# Editing a helical minibinder against a bacterial lysozyme

The target is a lysozyme from Phreatobacter stygius, possibly a single domain of it. Its site combines loops, helices and a short stretch of strand, which the 70-residue binder meets mainly through its third helix.

Target sequence: MIASPGAQHMTTSPKSAAATAGARNRPAKASLAAVQSVSREGLMELIGHEGIVQTRYKDSVGVWTIGVGHTKSAGPPNPVAFLGTMTIAEVYDLFRRDIAKYEADVRSVLTVAVSQTEFDALVSFHFNTGGIRRASLVQSLNAGDRQSAAAQFMNWSRPAEIIPRRKKEQKLFAQGHYSGGGKATVYPADADGKVKWNQGRIIDLASVLDRRAANTLETPAAAARPRTAARKDAARRASRSKLP

Starting binder: SIKKETKEFVAQVDEALAKYPKLKKYEKKFEENKKKILAIVKQDNPEGTLNQLTYSKHQLEKKMNFILEQ

In silico complex, binder last:
């Protein structure tokens, strides 16, 4: 029910998962132990795949957005009304909140324990593809066949622009190695919400998060390293109004 | 069946465009994306085509839900 005004409540609920996997429910006793969530490193890597815009901007269909694709449907703030600059720490915290529904979807399909790096890779995969409930990699993983599960990430390689990202997710799943180094690119947007994709600045998210009380870690572009824009194009195209 | 599933998805998009004035402003973009999704379903049906459809529908649903929440 995509079009209903209450669609965000329906889409944030694992109702389709409950309909097909209703017998598989995490027991209430797990509420005393930490429910598995994406690690700090995993969230930084996912943010690195997506990119950051600290001011409101228009996405590929012209809708006001902020941070890492945050929209009002995930809760406050409302990007239409957000006229300031969101700090990097605020962007990170907001995205951690926004990713919760994808984490829940991944947990709902797993029947085996997974490592932290495996979980991080699965959430990154699901955030990008929406495919966790149909992916053969999940079937292989639940059968204990991690080698096949890792290979089957590449069954999700169209359009070609997402292949570099899929390979990084595959490596994280198979080898436990994060590829992003805690880095992300911050893009400016103008007053009309047009993102300046050629003016990205690489930041060290890990350093910013370590210093969040001081909130002084963002150095202006004069100190910026050369952009790696070519490697980010696939992720940005995946979020544009034209489906690849 | 992929064709049935895709037809149902396209019908849901059409229903939303008819029902919600907020979406009419973006109708051209949604029609473009619907055409791409329908073109994908016309390909021979290997597993890669189904996965591509899932990805493409996911990207469009995110945009639609965002607009309806404004």
């Amino acid at each position: 029910m995509i079009a209903s005004p209450g669609a965000q409540h329906m889409t944030t609920s694992p109702k389709s998962a409950a309909a097909t996997a209703g017998a598989r429910n995490r027991p209430a006793k797990a509420s005393l132990a930490a429910v598995q969530s994406v690690s700090r490193e995993g969230l930084m890597e996912l943010i690195g795949h997506e990119g950051i815009v600290q001011t409101r901007y228009k996405d590929s269909v012209g809708v006001w957005t902020i941070g890492v694709g945050h929209t009002k449907s995930a809760g406050p703030p409302n990007p239409v009304a957000f006229l300031g600059t969101m700090t990097i720490a605020e962007v990170y915290d907001l995205f951690r909140r926004d990713i919760a529904k994808y984490e829940a979807d991944v947990r709902s399909v797993l029947t085996v324990a997974v490592s932290q790096t495996e979980f991080d890779a699965l959430v990154s995969f699901h955030f990008n593809t929406g495919g966790i409930r149909r992916a053969s990699l999940v079937q292989s993983l639940n059968a204990g066949d991690r080698q096949s599960a890792a290979a089957q990430f590449m069954n999700w390689s169209r359009p070609a622009e997402i292949i570099p990202r899929r390979k990084k997710e595959q490596k994280l799943f198979a080898q436990g190695h994060y590829s992003g180094g805690g880095k992300a690119t911050v893009y400016p947007a103008d007053a009309d919400g047009k993102v300046k994709w050629n003016q990205g600045r690489i930041i060290d998210l890990a350093s910013v998060l370590d210093r969040r009380a001081a909130n002084t870690l963002e150095t202006p572009a004069a100190a910026a390293r050369p952009r790696t824009a070519a490697r980010k194009d696939a992720a940005r195209r995946a979020s544009r109004s034209k489906l690849p | 069946s992929i064709k049935k599933e895709t037809k149902e998805f396209v019908a849901q998009v059409d229903e939303a465009l008819a029902k919600y004035p907020k979406l009419k402003k973006y109708e051209k973009k949604f029609e473009e994306n619907k055409k791409k999704i329908l073109a994908i379903v016309k390909q021979d049906n290997p597993e890669g085509t189904l996965n591509q459809l899932t990805y493409s529908k996911h990207q469009l649903e995110k945009k639609m839900n965002f607009i309806l929440e404004q």

All structures here are predicted, and the binding verdicts are computed from them rather than measured. Each variant is compared with the template, the best design so far.

## D14E and Y55I

Q: Binder Asp14, in helix 1, makes no lasting contact, while Tyr55, in helix 3, touches target Asn128, Thr129, Pro159 and Ile162. What do D14E and Y55I do?

A: Predicted affinity rises sharply, and this variant becomes the template. Ile55 meets target Thr129 and Trp156; Glu14 stays clear. The binder repositions, bringing its Ile2 to target Arg134 and its Met64 to target Val61, while losing a few other contacts. A compact hydrophobic side chain may seat helix 3 better, though neither edit is tested alone.

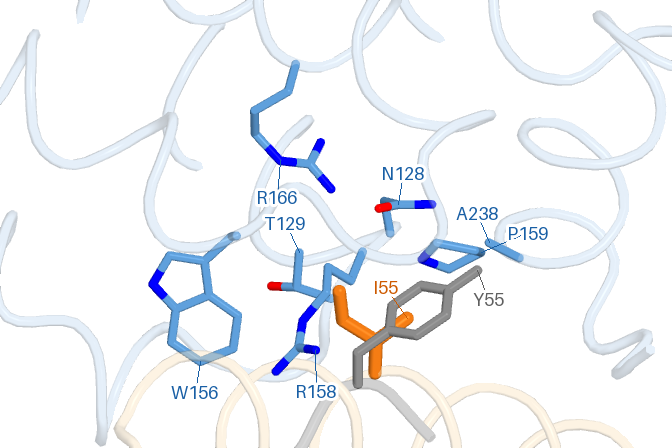
Y55I near target Asn128, Thr129 and Trp156, with the old side chain gray, the new one orange and target residues blue. The close-ups each come from a single predicted structure, whose polar contacts are dashed; a bond that most other predictions lack is treated as absent in the text.

## Q59F and K63L

Q: In helix 3, binder Gln59 hydrogen-bonds to the backbone of target Asn128. Binder Lys63 touches target Asp59 and Val61 and hydrogen-bonds to Ser60. How do Q59F and K63L fare?

A: The variant is expected to be a much weaker binder and cannot be placed reliably. Neither new side chain can hydrogen-bond, a plausible cause.

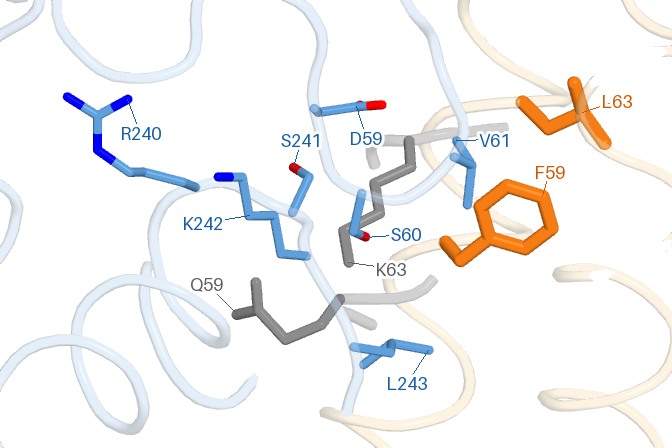
Q59F and K63L laid onto the template's pose, with target Asp59, Ser60 and Val61.

## K36R and Q52M

Q: Binder Lys36, in helix 2, has no persistent contact, and Gln52, in helix 3, rests against target Arg158. What follows from K36R and Q52M?

A: Predicted affinity falls steeply, leaving the binding arrangement uncertain. Methionine may suit the charged arginine less than a polar amide does, but K36R could contribute.

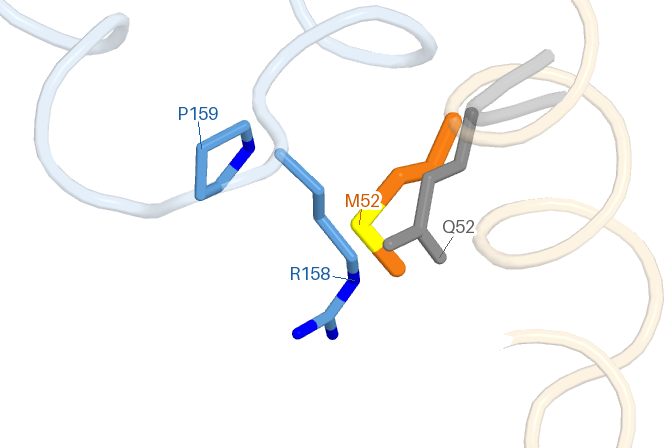
Q52M beside target Arg158 and Pro159.

## L50M and F66R

Q: Along helix 3, binder Leu50 grazes target Arg134 and Phe66 lies against target Val63. What about L50M and F66R?

A: A much weaker binder is expected. Met50 still grazes the arginine, while Arg66 touches target Val63 and Thr71, forms a salt bridge with Asp59 and hydrogen-bonds to the Gly69 backbone. The binder moves, however, and its Ile2 leaves target Arg134. The new polar contacts may come at the expense of overall fit.

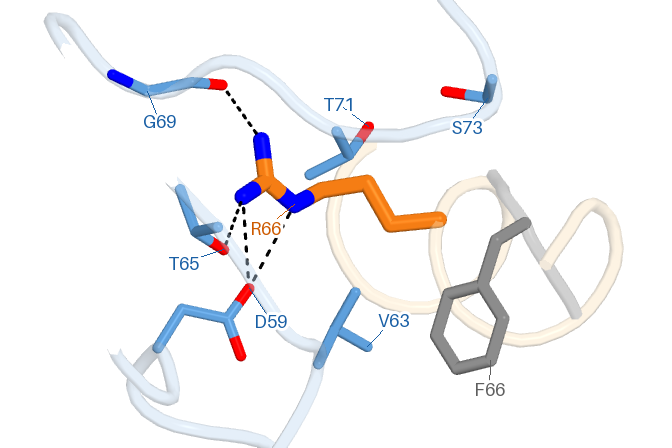
F66R among target Asp59, Val63, Gly69 and Thr71.

## K63Y and F66M

Q: Binder Lys63 lies by target Asp59, Ser60 and Val61, and binder Phe66 by target Val63. Do K63Y and F66M change the prediction?

A: Predicted affinity falls. Both replacements keep the packing, but Tyr63 lacks the hydrogen bond to target Ser60. Losing that bond and a positive charge near target Asp59 may be responsible, as may losing the ring at binder position 66.

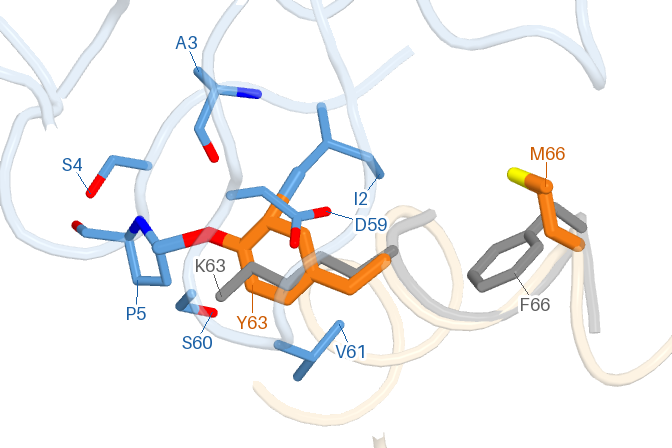
K63Y and F66M, with target Asp59, Ser60 and Val61.

## N51Y and T54E

Q: Binder Asn51 and Thr54, in helix 3, both touch target Trp156. Asn51 also hydrogen-bonds to the target's Asn155 backbone, and Thr54 to its Arg134. What happens with N51Y and T54E?

A: Predicted affinity drops heavily, and no dependable complex emerges. Glutamate could in principle pair with the arginine, but both replacements are larger and may crowd the tryptophan.

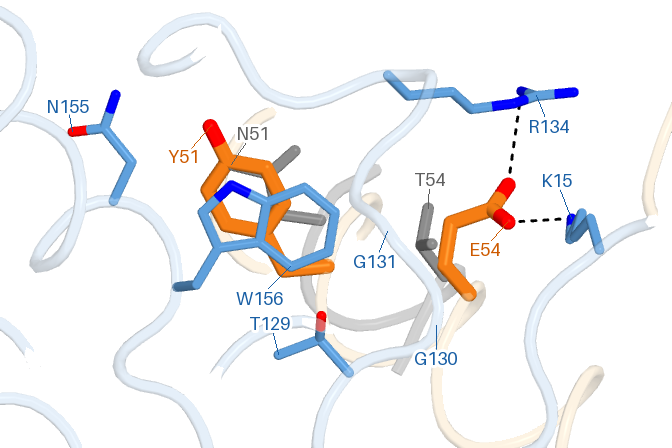
N51Y and T54E around target Arg134, Asn155 and Trp156.

## K29Q and N51F

Q: From helix 2, binder Lys29 reaches target Val61, while binder Asn51 contacts target Asn155 and Trp156. How do K29Q and N51F compare?

A: This variant is expected to bind far more weakly, and its placement is unclear. As with tyrosine, a ring at position 51 may be too bulky, although shortening Lys29 could also matter.

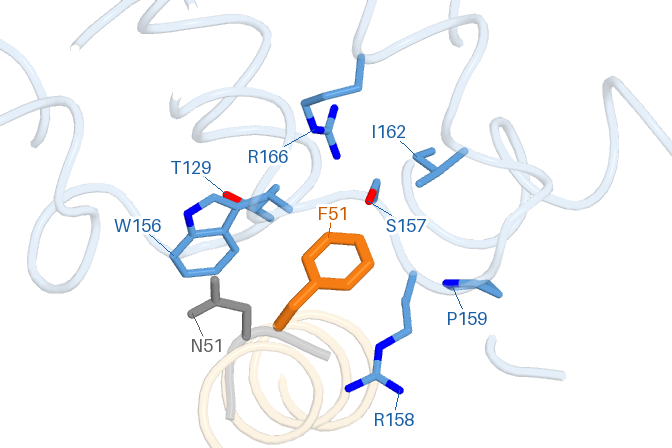
N51F laid onto the template's pose, near target Trp156, Ser157 and Arg158.

## Q59V and K63L

Q: Binder Gln59 and Lys63 hydrogen-bond to target Asn128 and Ser60, respectively. What comes of pairing Q59V with K63L?

A: Predicted affinity falls a long way, with no trustworthy docking. Valine is much smaller than the phenylalanine tried earlier, so lost polarity seems a likelier cause than bulk. Both variants carry K63L, which leaves the blame unresolved.

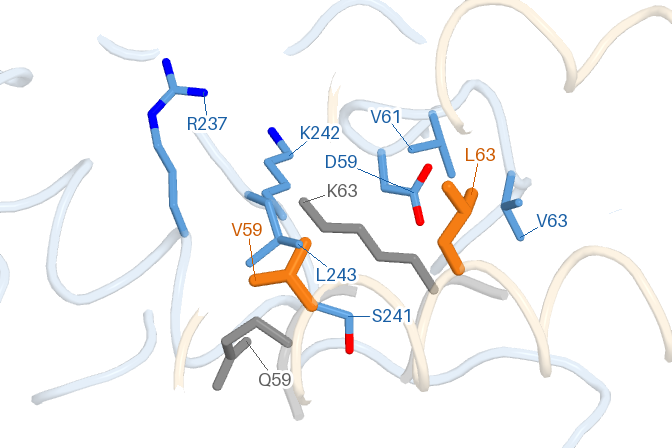
Q59V and K63L laid onto the template's pose, with target Asp59, Val61 and Val63.

## Q59N and K62L

Q: Binder Gln59 and Lys62, in helix 3, hydrogen-bond to the backbones of target Asn128 and Phe127, respectively. What is the effect of Q59N and K62L?

A: The expected result is a much weaker binder with an unresolved position. Asparagine keeps the amide but may not reach far enough, and leucine cannot replace the lysine's bond.

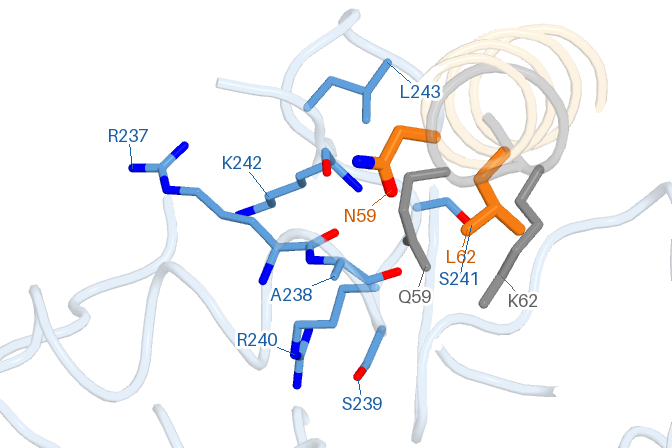
Q59N and K62L laid onto the template's pose, with target residues Arg237 to Leu243.

## K29V and T54W

Q: Binder Lys29 touches target Val61, and binder Thr54 sits against target Arg134 and Trp156. Where do K29V and T54W lead?

A: Predicted affinity falls markedly, and the complex is poorly defined. Tryptophan may overfill the threonine's space, and valine may lack the lysine's reach.

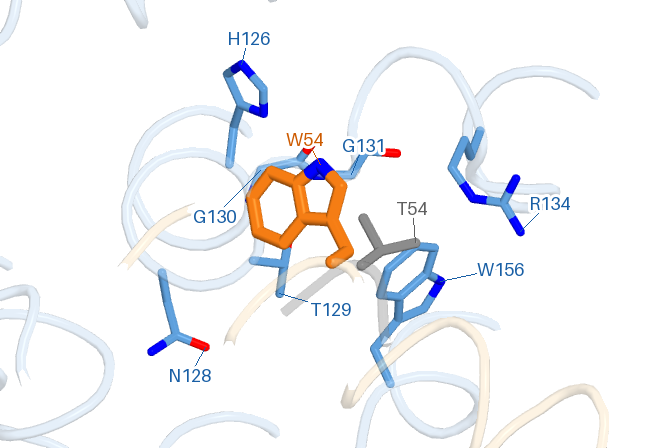
T54W laid onto the template's pose, near target Thr129, Arg134 and Trp156.

## L50K and F66I

Q: Binder Leu50 brushes target Arg134, and binder Phe66 covers target Val63. How does the design respond to L50K and F66I?

A: It is expected to be a far weaker binder, with no convincing placement. Lysine may repel the arginine, while isoleucine offers less surface than the ring.

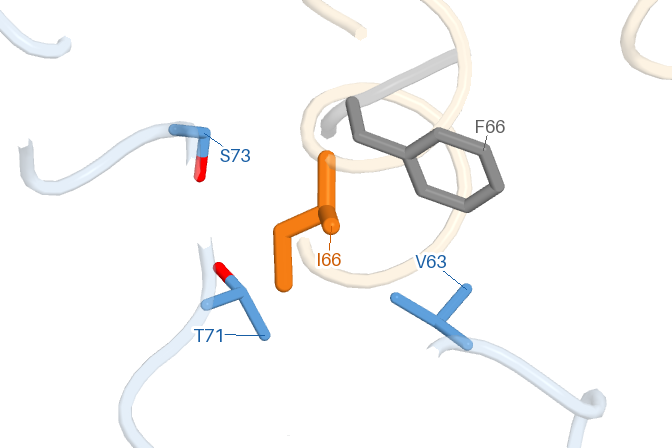
F66I near target Val63, Thr71 and Ser73.

## G48A and M64F

Q: Early in helix 3, binder Gly48 hydrogen-bonds through its backbone to target Arg158. Further along, binder Met64 touches target Val61. What do G48A and M64F bring?

A: Predicted affinity rises, making this the new template. Phe64 keeps the valine contact, while Ala48 only skims the arginine. Binder Glu69 gains a hydrogen bond to target Ser73, though binder Lys63 loses its bond to target Ser60 and binder Tyr26 leaves target Gly62 and Val63. The ring may cover Val61 better, and alanine may steady the helix; the pairing hides which matters.

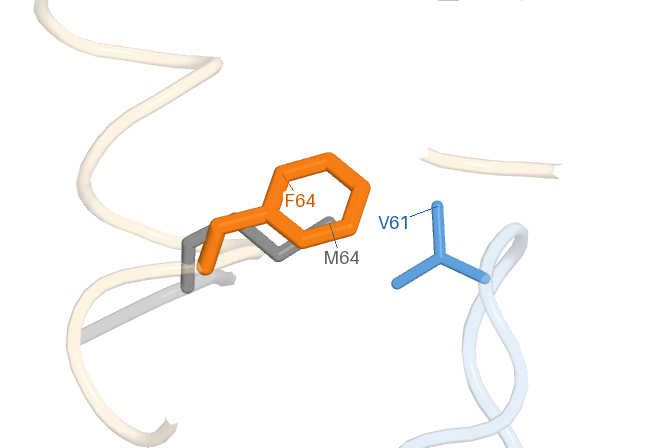
M64F beside target Val61.

## I2P and F66W

Q: Binder Ile2, in helix 1, leans on target Arg134, and binder Phe66 on target Val63. What is predicted for I2P and F66W?

A: A much weaker binder is expected. Pro2 loses the arginine, although binder Leu50 and Asn51 gain contacts with it. Trp66 touches target Val63 and Lys72, but binder Glu69 loses its bond to target Ser73. Proline may remove useful packing, and the larger ring may disturb the helix end.

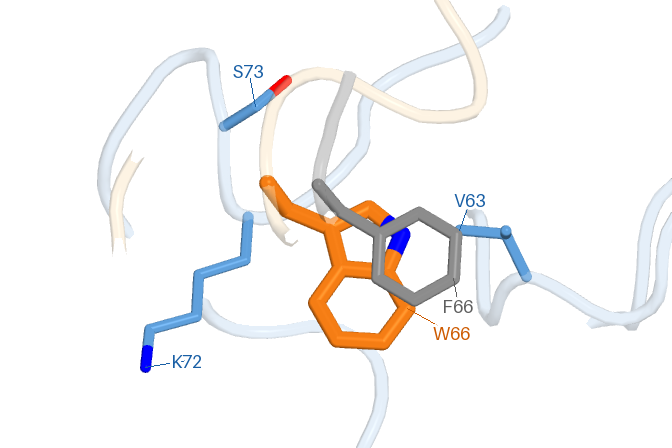
F66W with target Val63, Lys72 and Ser73.

## I2V and E5G

Q: In helix 1, binder Ile2 touches target Arg134 and binder Glu5 forms a salt bridge with it. How do I2V and E5G turn out?

A: Predicted affinity falls sharply. Val2 hardly reaches the arginine, the salt bridge disappears, and the binder moves, losing its bond to target Ser73. The arginine probably needs both packing and an opposite charge, and glycine may also loosen the helix.

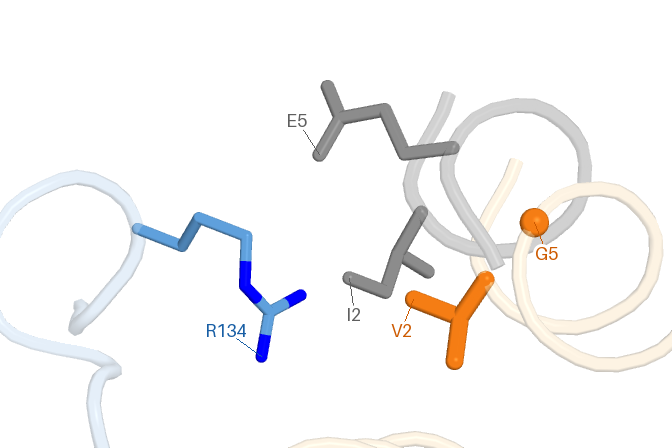
I2V and E5G near target Arg134.

## T49S and N51K

Q: Binder Thr49, in helix 3, lightly touches target Arg158, while binder Asn51 meets target Asn155 and Trp156. What results from T49S and N51K?

A: The variant is expected to be a much weaker binder, and its docking is in doubt. The serine edit is modest, so the likelier culprit is a long, positive lysine near the target's arginines.

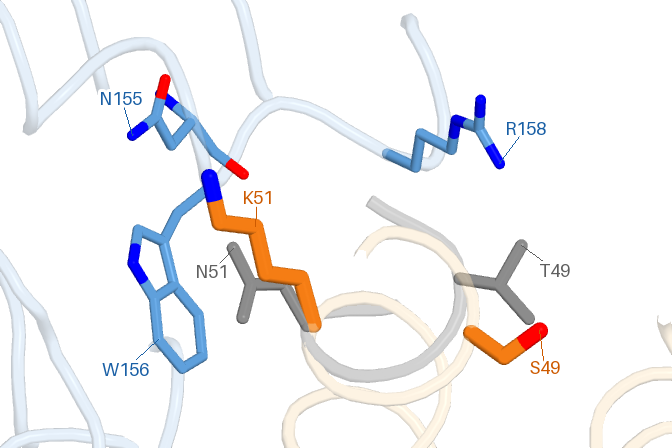
T49S and N51K laid onto the template's pose, with target Asn155, Trp156 and Arg158.

## P46S and N51I

Q: Binder Pro46, in the loop before helix 3, has no regular contact. Binder Asn51 touches target Trp156 and hydrogen-bonds to the Asn155 backbone. What do P46S and N51I do?

A: A stronger binder is expected, and it becomes the template. Ile51 gives up the hydrogen bond but nestles against both target residues, and binder Gln52 gains a hydrogen bond to target Arg158. Compact, nonpolar isoleucine may fit where rings and lysine do not. Ser46 stays off the target but could help through the loop.

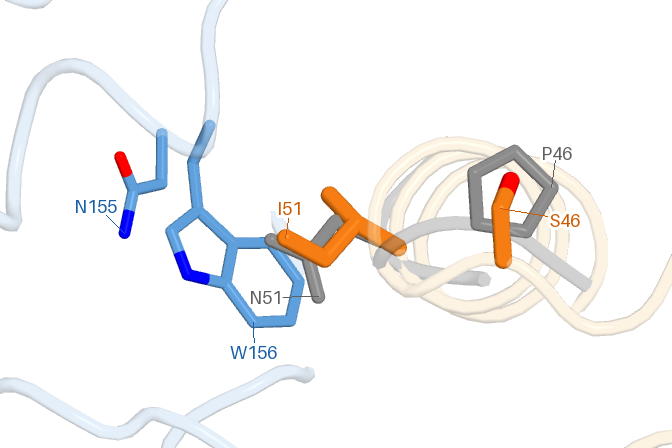
P46S and N51I, with target Asn155 and Trp156.

## What this target wants

The best design overall carries D14E, P46S, G48A, N51I, Y55I and M64F. It is expected to be a much stronger binder than the start, and its interface is predicted with confidence.

Final binder: SIKKETKEFVAQVEEALAKYPKLKKYEKKFEENKKKILAIVKQDNSEATLIQLTISKHQLEKKFNFILEQ

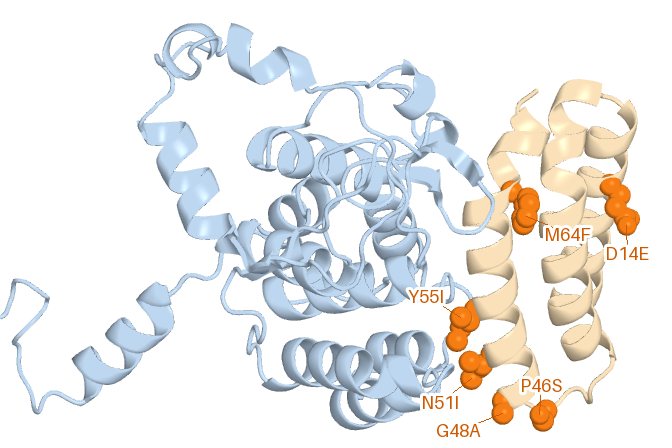
The final complex, with the target pale blue, the binder pale orange and side chains that differ from the start as orange spheres.

Because the edits come in pairs, preferences at single positions remain inferences. Around target Trp156, the predictions favor compact binder side chains: Ile51, Thr54 and Ile55. Target Arg134 suits hydrophobic Ile2 together with acidic Glu5 from the binder, and target Arg158 suits the binder's polar Gln52.

In the middle of helix 3, the favored designs keep His58, Gln59 and Lys62, which hydrogen-bond to the target backbone at Phe127 and Asn128. Binder Lys29, Lys63 and Phe64 gather around target Val61, binder Phe66 covers target Val63, and binder Glu69 bonds to target Ser73.

The predictions disfavor rings or lysine at binder position 51, larger residues at 54, trimming the side chains that hold target Arg134, and removing the polar groups at binder positions 59, 62 and 63. Every variant that replaces binder Phe66 also has lower predicted affinity, even when it adds contacts.